# Nanobody substitutions at an acidic face of bacterial glutaredoxin

This site on bacterial glutaredoxin posed a mixed chemical problem. A helix bearing carboxylates, threonines and a phenylalanine lay beside strands with aliphatic side chains, flanked by polar loops. A binder had to cover the nonpolar surface without stripping charged groups of water and leaving them unpaired.

The target sequence: MSDTLELYYMPTCPFCRRVLNYMEVHNIDIPRHDITSEPTARTTLEEQGGKMQVPCLFINGKPLFESDDIITFLETAFHVNDEGDQSIQDVVQTEAGD

The starting nanobody: ELQLVESGGGLVQAGGSLTVSCAASGFTDGVKYAGWSRQAPGKERELVAGIVPGGFEYYADTVKGRFTISRDNAKNTLYLQMNSLKPEDTAMYYCARKYLVDEIRGEDRWYWGQGTQVTVSG

Folding the sequences together gives this model.
């Protein structure tokens, strides 16, 4: 995967919790930055995101705001929307493929 | 029921251009996402380009600057203009959309087309 994904969040924000819970349920492991404990994270969010709003997912350096939109992106980027679909992952054997 | 039909795929020489289309039939209210993914033989499906409400456009780094996503709301059609095509762009291209289908329950549903093949010979 060539995309760079980084989530900026606050632990006490309900919208941030929705994104974090979604990632946990679906085993999505991307770098996360708590703006309340990492001073450089707050600065990065403001300067590169253009506003102090969380949650914010940076996708190849571009900010995506709004928890519902972030979840929708994660859903399609990590193939969660492929449930029951005939994706390449569904037809590939689970054994180690060379 | 919402149905998505891709068209416009084909064989094109490297450096050429091609436009693929995705027409939606059925209701179109409540669109939460519209985009393109692709899958080459032996590779995982990858997100190529997408439109999120509010004007956010996503492009994979591998296509940035060469591909343009657009939508014609009057025709309920999503387009992907592909320029400066490379053999590495050879794949089955799939249209995907997400709709809010139950406002009371907040239920969303994904819809996929059957795909259109793009083959770039070099």

All structures and binding changes here were predicted by computation, and none was observed experimentally. Numbering is sequential along each chain and follows no antibody scheme. Residues belong to the binder unless identified as the target's.

## 1. Trp110Tyr

With Trp110Tyr, the nanobody was predicted to rank far below the starting design as a binder. In CDR3, Trp110 had rested against target Thr72, Glu75, Thr76 and Asn81 and hydrogen-bonded to that glutamate. The variant had no reliable pose, suggesting that a smaller aromatic ring replaced the indole poorly.

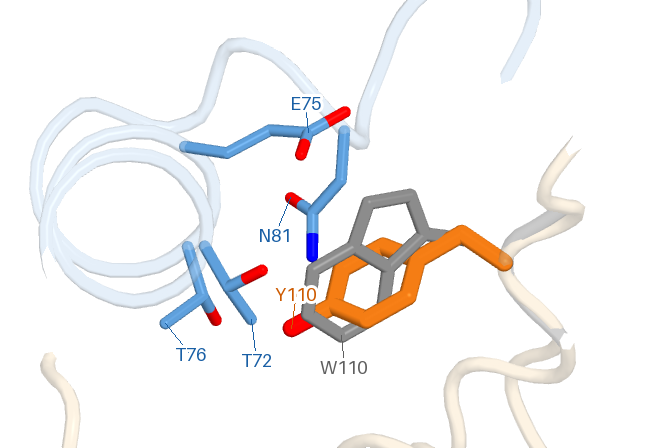
Trp110Tyr overlaid on the earlier pose, with the old side chain gray, the new one orange, and target Thr72, Glu75, Thr76 and Asn81 blue. Here and below, any dashes link polar atoms that lie close in one sampled model; the description keeps to bonds found in a majority of the models.

## 2. Trp110His

Trp110His was predicted to strongly disfavor complex formation. Histidine can donate a hydrogen bond from a ring nitrogen, as tryptophan does, yet the binding geometry became uncertain. The indole's breadth across the target helix probably mattered as well.

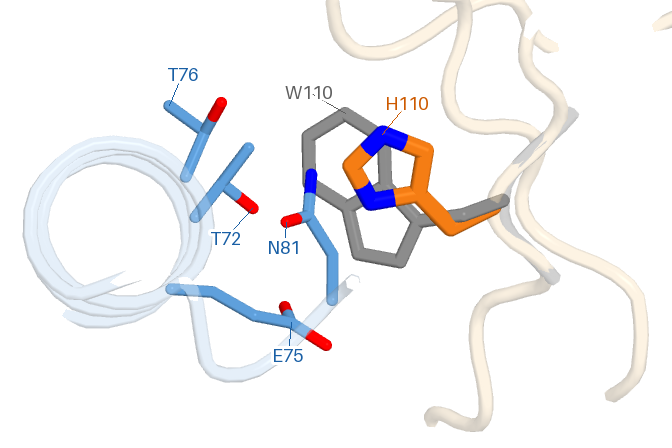
Trp110His overlaid on the earlier pose, beside target Thr72, Glu75, Thr76 and Asn81.

## 3. Tyr58Phe/Tyr59Asn/Trp110Asn

In silico, Tyr58Phe/Tyr59Asn/Trp110Asn sharply lowered affinity for the target. In CDR2, Tyr58 lost the hydroxyl available to bond with target Asp3, while Tyr59 had only grazed target Asn60. No dependable pose emerged. Losing the indole could have been enough, but the three effects were not separable.

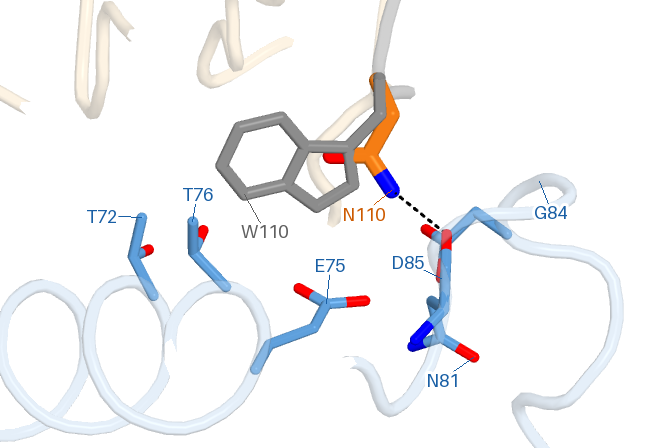
Trp110Asn among target Thr72, Glu75, Thr76 and Asn81.

## 4. Gly54Ser

Let's talk about Gly54Ser. It greatly helped predicted binding and became the running best. This CDR2 glycine had made no steady contact, whereas serine hydrogen-bonded to target Asp69 through both backbone and side chain as the pose shifted. A small donor plausibly suited this carboxylate by replacing bonds otherwise supplied by water.

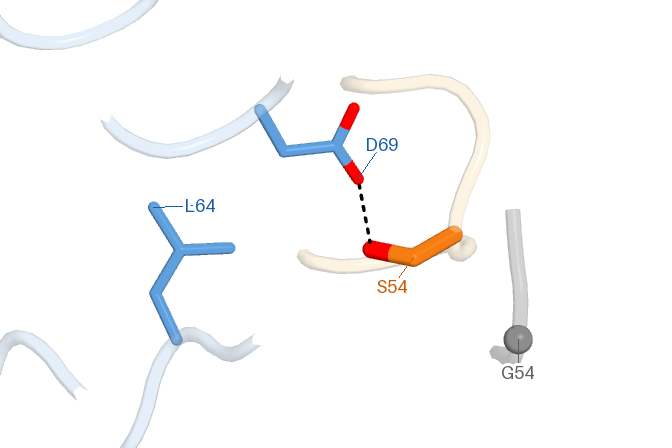
Gly54Ser near target Leu64 and Asp69.

## 5. Tyr58His

Tyr58His was expected to weaken binding. Tyrosine had lain against target Asp3, Ile59 and Phe73, with a hydrogen bond to the aspartate, and histidine kept only the two hydrophobic partners. The shifted pose added backbone hydrogen bonds from Tyr59 to target Asn60 and from Asp61 to target Asp3. These apparently did not offset the losses, which included Ser54's backbone bond to target Asp69.

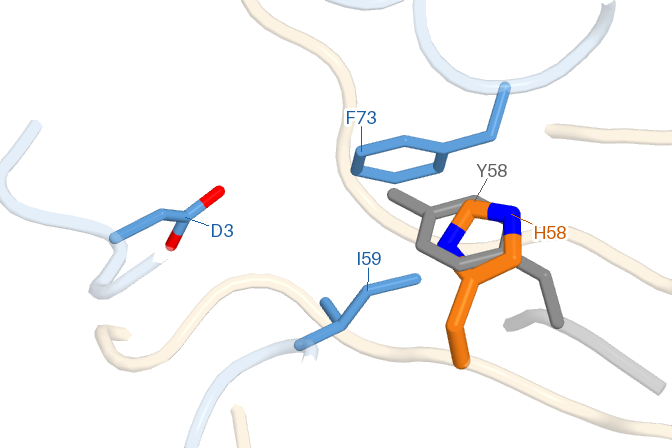
Tyr58His beside target Asp3, Ile59 and Phe73.

## 6. Lys98Thr

Lys98Thr made computed binding much weaker. From CDR3, lysine had formed a salt bridge with target Glu75 while touching and hydrogen-bonding to target Thr72. The variant could not be placed confidently, and threonine presumably lacked both the reach and the charge for that role.

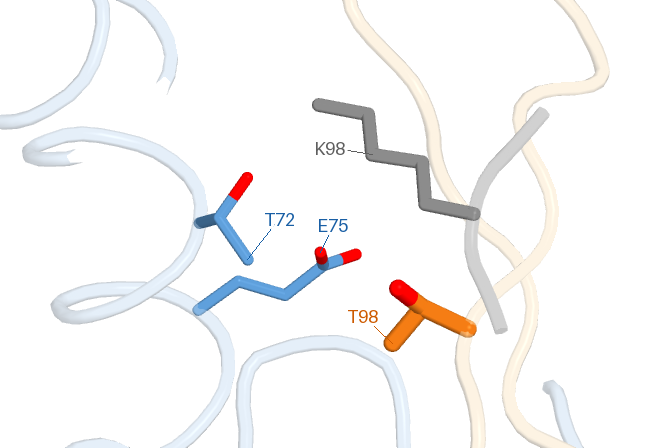
Lys98Thr with target Thr72 and Glu75.

## 7. Ser54Asn/Tyr58Phe/Trp110His

With Ser54Asn/Tyr58Phe/Trp110His, predicted binding fell far below that of the running best. The replaced residues had hydrogen-bonded to target Asp69, Asp3 and Glu75, respectively, and no trustworthy pose remained. Because Trp110His had already been very costly alone, this round said little about the other two substitutions.

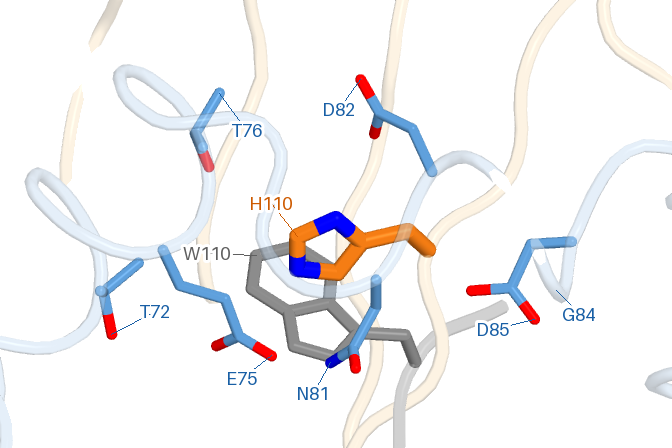
Trp110His near target Thr72, Glu75, Thr76 and Asn81.

## 8. Tyr33Asn

Tyr33Asn heavily disfavored complex formation in the model. The CDR1 tyrosine had covered target Thr72 and Thr76, a helical turn apart. Short, polar asparagine probably could not cover their methyl groups as a ring could, although the variant's pose was too uncertain to show this.

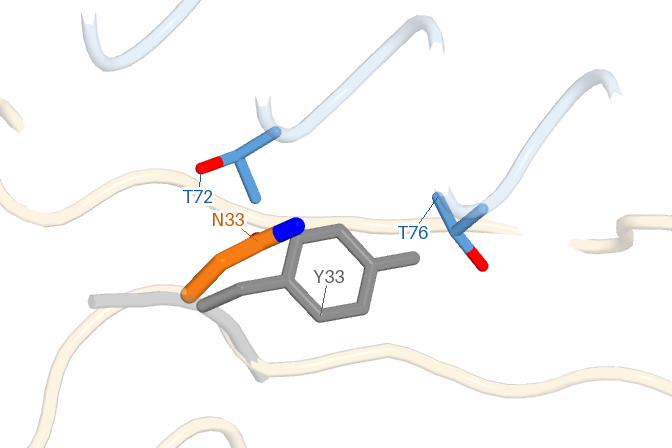
Tyr33Asn overlaid on the earlier pose, with target Thr72 and Thr76.

## 9. Ser54Asp/Phe56Trp/Tyr111Leu

In silico, Ser54Asp/Phe56Trp/Tyr111Leu lowered affinity. Asp54 exchanged serine's hydrogen bonds for a like charge next to target Asp69. In CDR2, Trp56 kept phenylalanine's packing with target Ile59, Lys62 and Leu64, but met target Pro63 through a hydrogen bond to its backbone instead. In the shifted pose, Leu111 in CDR3 brushed target Gln86 and framework Trp112 reached target Asn81. Charge repulsion was a plausible cause, though no variant isolated it.

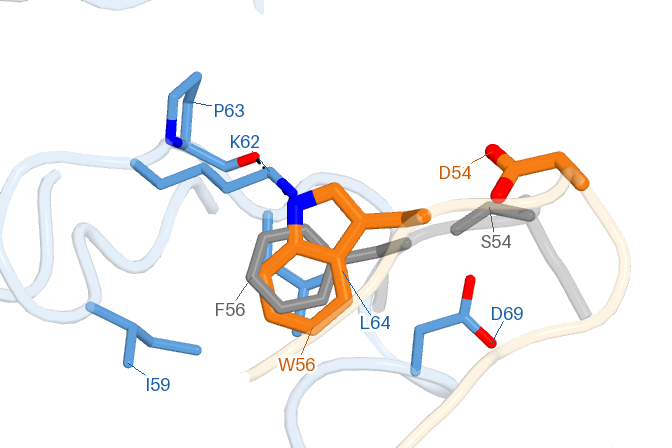
Phe56Trp and Ser54Asp with target Ile59, Lys62, Pro63, Leu64 and Asp69.

## 10. Tyr33Phe/Glu57Pro/Trp110Gln

Consider Tyr33Phe/Glu57Pro/Trp110Gln. It badly hurt predicted binding and left no credible pose. Glu57 in CDR2 had made a backbone hydrogen bond to target Lys62, which proline, rigid and without an amide hydrogen, might disrupt. Tyr33's hydroxyl and Trp110's indole disappeared too, so no single substitution could be blamed.

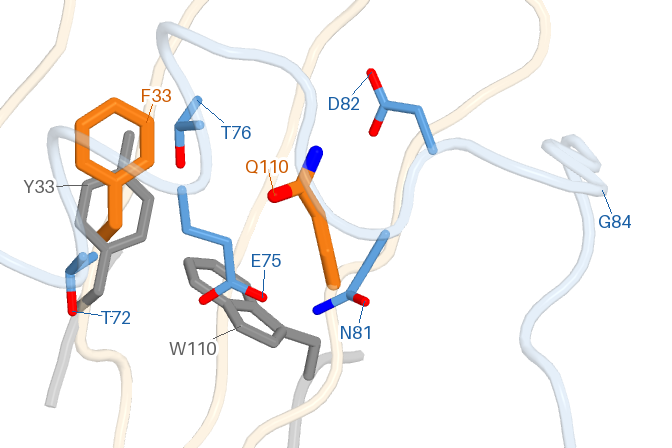
Trp110Gln and Tyr33Phe near target Thr72, Glu75, Thr76 and Asn81.

## 11. Tyr58Leu

Tyr58Leu was expected to weaken binding severely, and its pose was unresolved. Leucine offered a nonpolar surface for target Ile59 and Phe73, but neither a flat ring nor a donor for target Asp3. Hydrophobicity alone seemed insufficient.

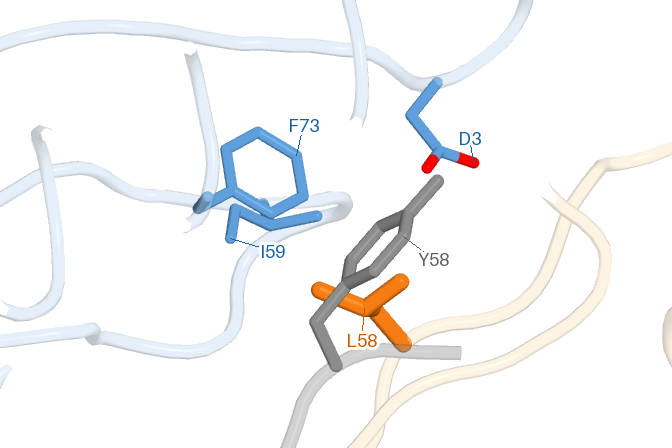
Tyr58Leu with target Asp3, Ile59 and Phe73.

## 12. Phe56Ile

Phe56Ile made modelled binding far weaker. Phenylalanine had spread over target Ile59, Lys62, Pro63 and Leu64 on the strands. The variant gave no reliable complex, perhaps because shorter, branched isoleucine could not span that patch.

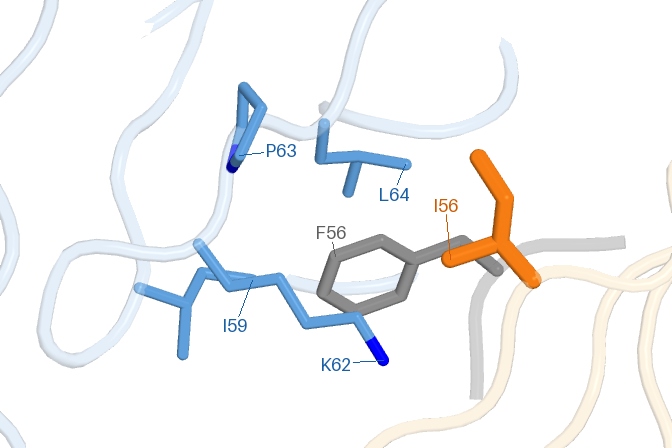
Phe56Ile overlaid on the earlier pose, beside target Ile59, Lys62, Pro63 and Leu64.

## 13. Tyr58Lys

With Tyr58Lys, the binder was predicted to rank far below the running best, with no settled pose. Lysine could in principle have paired with target Asp3. However, trading a ring for a flexible, charged chain beside target Ile59 and Phe73 probably cost more than such pairing could return.

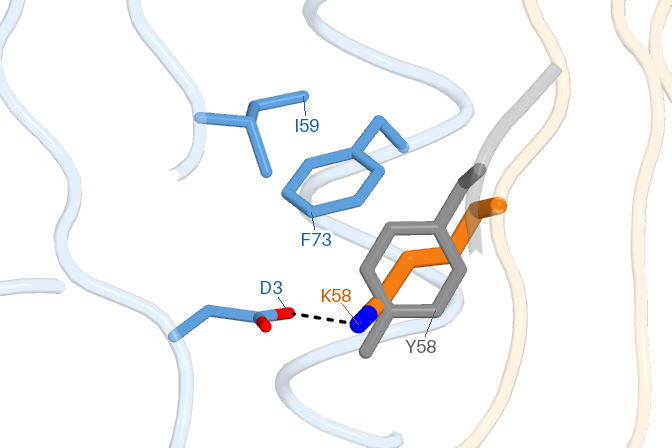
Tyr58Lys near target Asp3, Ile59 and Phe73.

## 14. Trp110Tyr

Trp110Tyr, now in the presence of Ser54, was predicted to disfavor complex formation. In a shifted pose, tyrosine hydrogen-bonded to target Glu75 and Thr76 and still touched target Asn81, but lost the packing against both target threonines. The penalty was milder than in round 1, possibly because Ser54 helped hold the complex together.

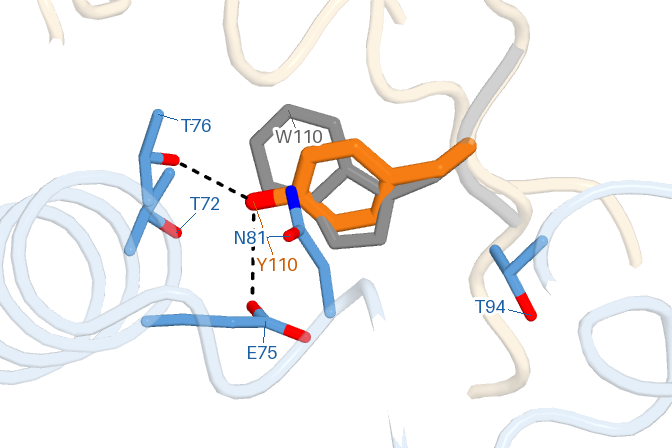
Trp110Tyr with the earlier binder overlaid on the new pose, near target Thr72, Glu75, Thr76 and Asn81.

## 15. Tyr111Asn

In silico, Tyr111Asn left affinity about the same and was not carried forward. Although the pose moved, neither residue made a steady target contact, consistent with tolerance right beside the sensitive Trp110.

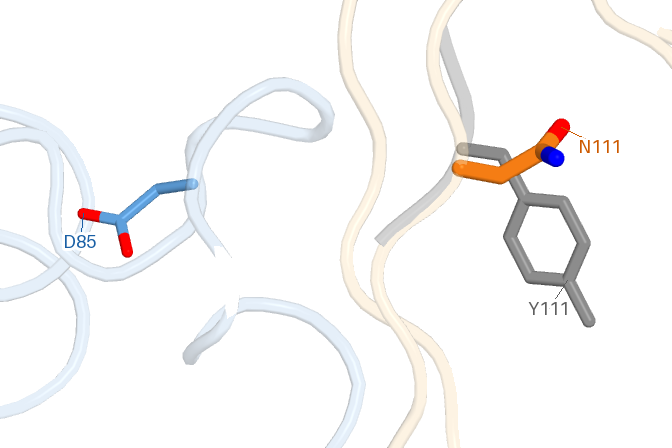
Tyr111Asn shown with target Asp85.

## 16. Val52Phe

Let's talk about Val52Phe. It helped predicted binding and joined Ser54 in the running best. This CDR2 valine had touched only target Asp69, while phenylalanine also reached target Leu64, Thr72 and Phe73, probably filling space between strand and helix. As the pose adjusted, Lys32 in CDR1 gained a salt bridge with target Asp68 and Trp112 engaged target Asn81, though Ser54 lost its backbone bond to target Asp69.

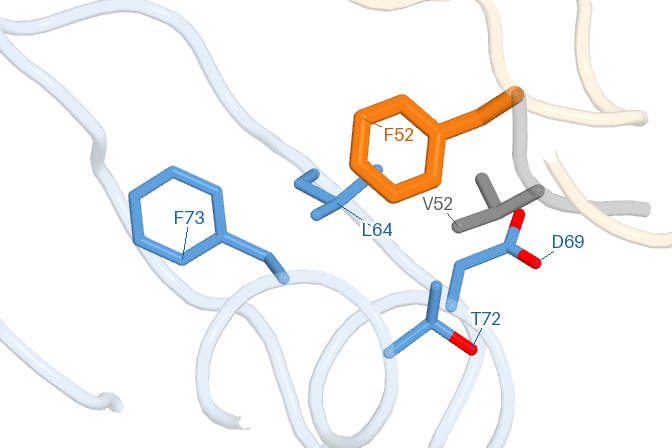
Val52Phe among target Leu64, Asp69, Thr72 and Phe73.

## 17. Tyr58Ser

Tyr58Ser was expected to weaken binding. Serine lost the bond to target Asp3 and scarcely reached target Ile59 and Phe73, and the altered pose broke Lys32's salt bridge. Tyr59 and Asp61 gained the same backbone bonds as in round 5, which may have cushioned the loss.

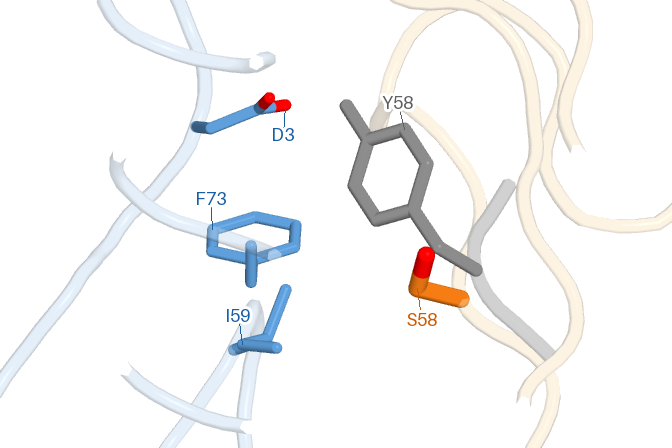
Tyr58Ser beside target Asp3, Ile59 and Phe73.

## 18. Pro53Ala/Glu57Leu/Glu107Ile

Pro53Ala/Glu57Leu/Glu107Ile made predicted binding stronger, and all three substitutions were kept. In CDR2, Ala53 formed a backbone hydrogen bond to target Asp69, which proline had only skimmed, and Ser54 regained its own. Leu57 preserved the backbone bond to target Lys62, while position 107 in CDR3 had no steady contact before or after. The pose shifted, costing the packing of framework Leu47 against target Ala77 and of Trp112 against target Asn81. Freeing a backbone amide and removing negative charges near an acidic target could both have helped, but neither was tested alone.

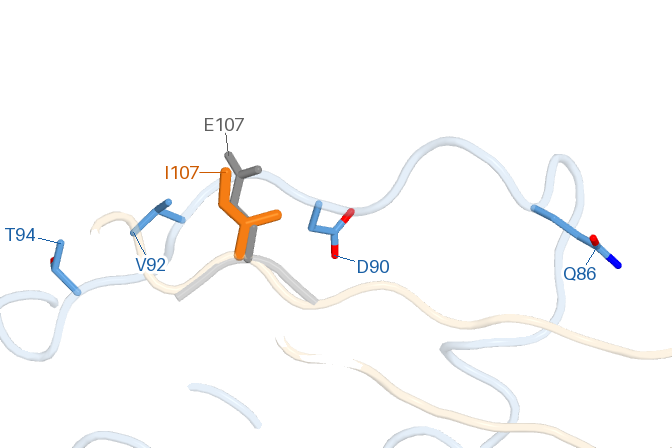
Glu107Ile shown with target Gln86, Asp90, Val92 and Thr94.

## The resulting design and the target's preferences

The overall best carried Val52Phe/Pro53Ala/Gly54Ser/Glu57Leu/Glu107Ile. It was predicted to bind far better than the start, with a confidently modelled interface.

Its sequence: ELQLVESGGGLVQAGGSLTVSCAASGFTDGVKYAGWSRQAPGKERELVAGIFASGFLYYADTVKGRFTISRDNAKNTLYLQMNSLKPEDTAMYYCARKYLVDEIRGIDRWYWGQGTQVTVSG

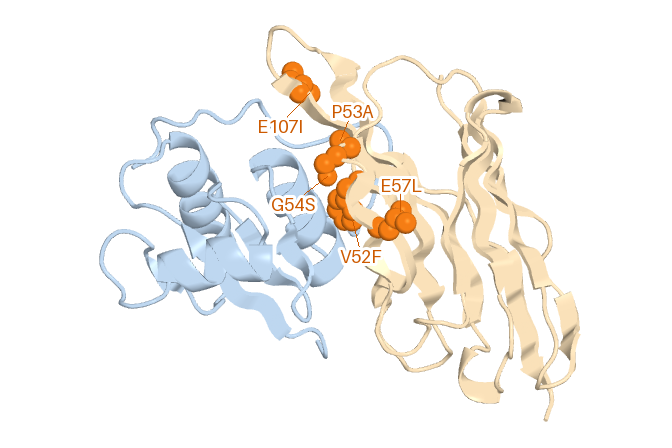
The final complex, with the target pale blue, the binder pale orange and side chains that differ from the start as orange spheres.

Along the target helix, the predictions favored broad rings and a long cation: Trp110 and Tyr33 over target Thr72, and Lys98 paired with target Glu75. Toward the strands, they favored Phe56 across the patch around target Leu64, Phe52 against target Phe73, and Tyr58 combining nonpolar packing with a hydrogen bond to target Asp3. Target Asp69 was best served by small residues offering hydrogen-bond donors, most clearly Ser54 and possibly Ala53.

The predictions argued against smaller side chains at 110, nonaromatic residues at 33, 56 or 58, histidine at 58, and a short neutral residue at 98. An acid at 54 and proline at 57 were also suspect, though each was tried only in combination. Position 111, and more tentatively the side chains at 57 and 107, appeared to leave room for variation.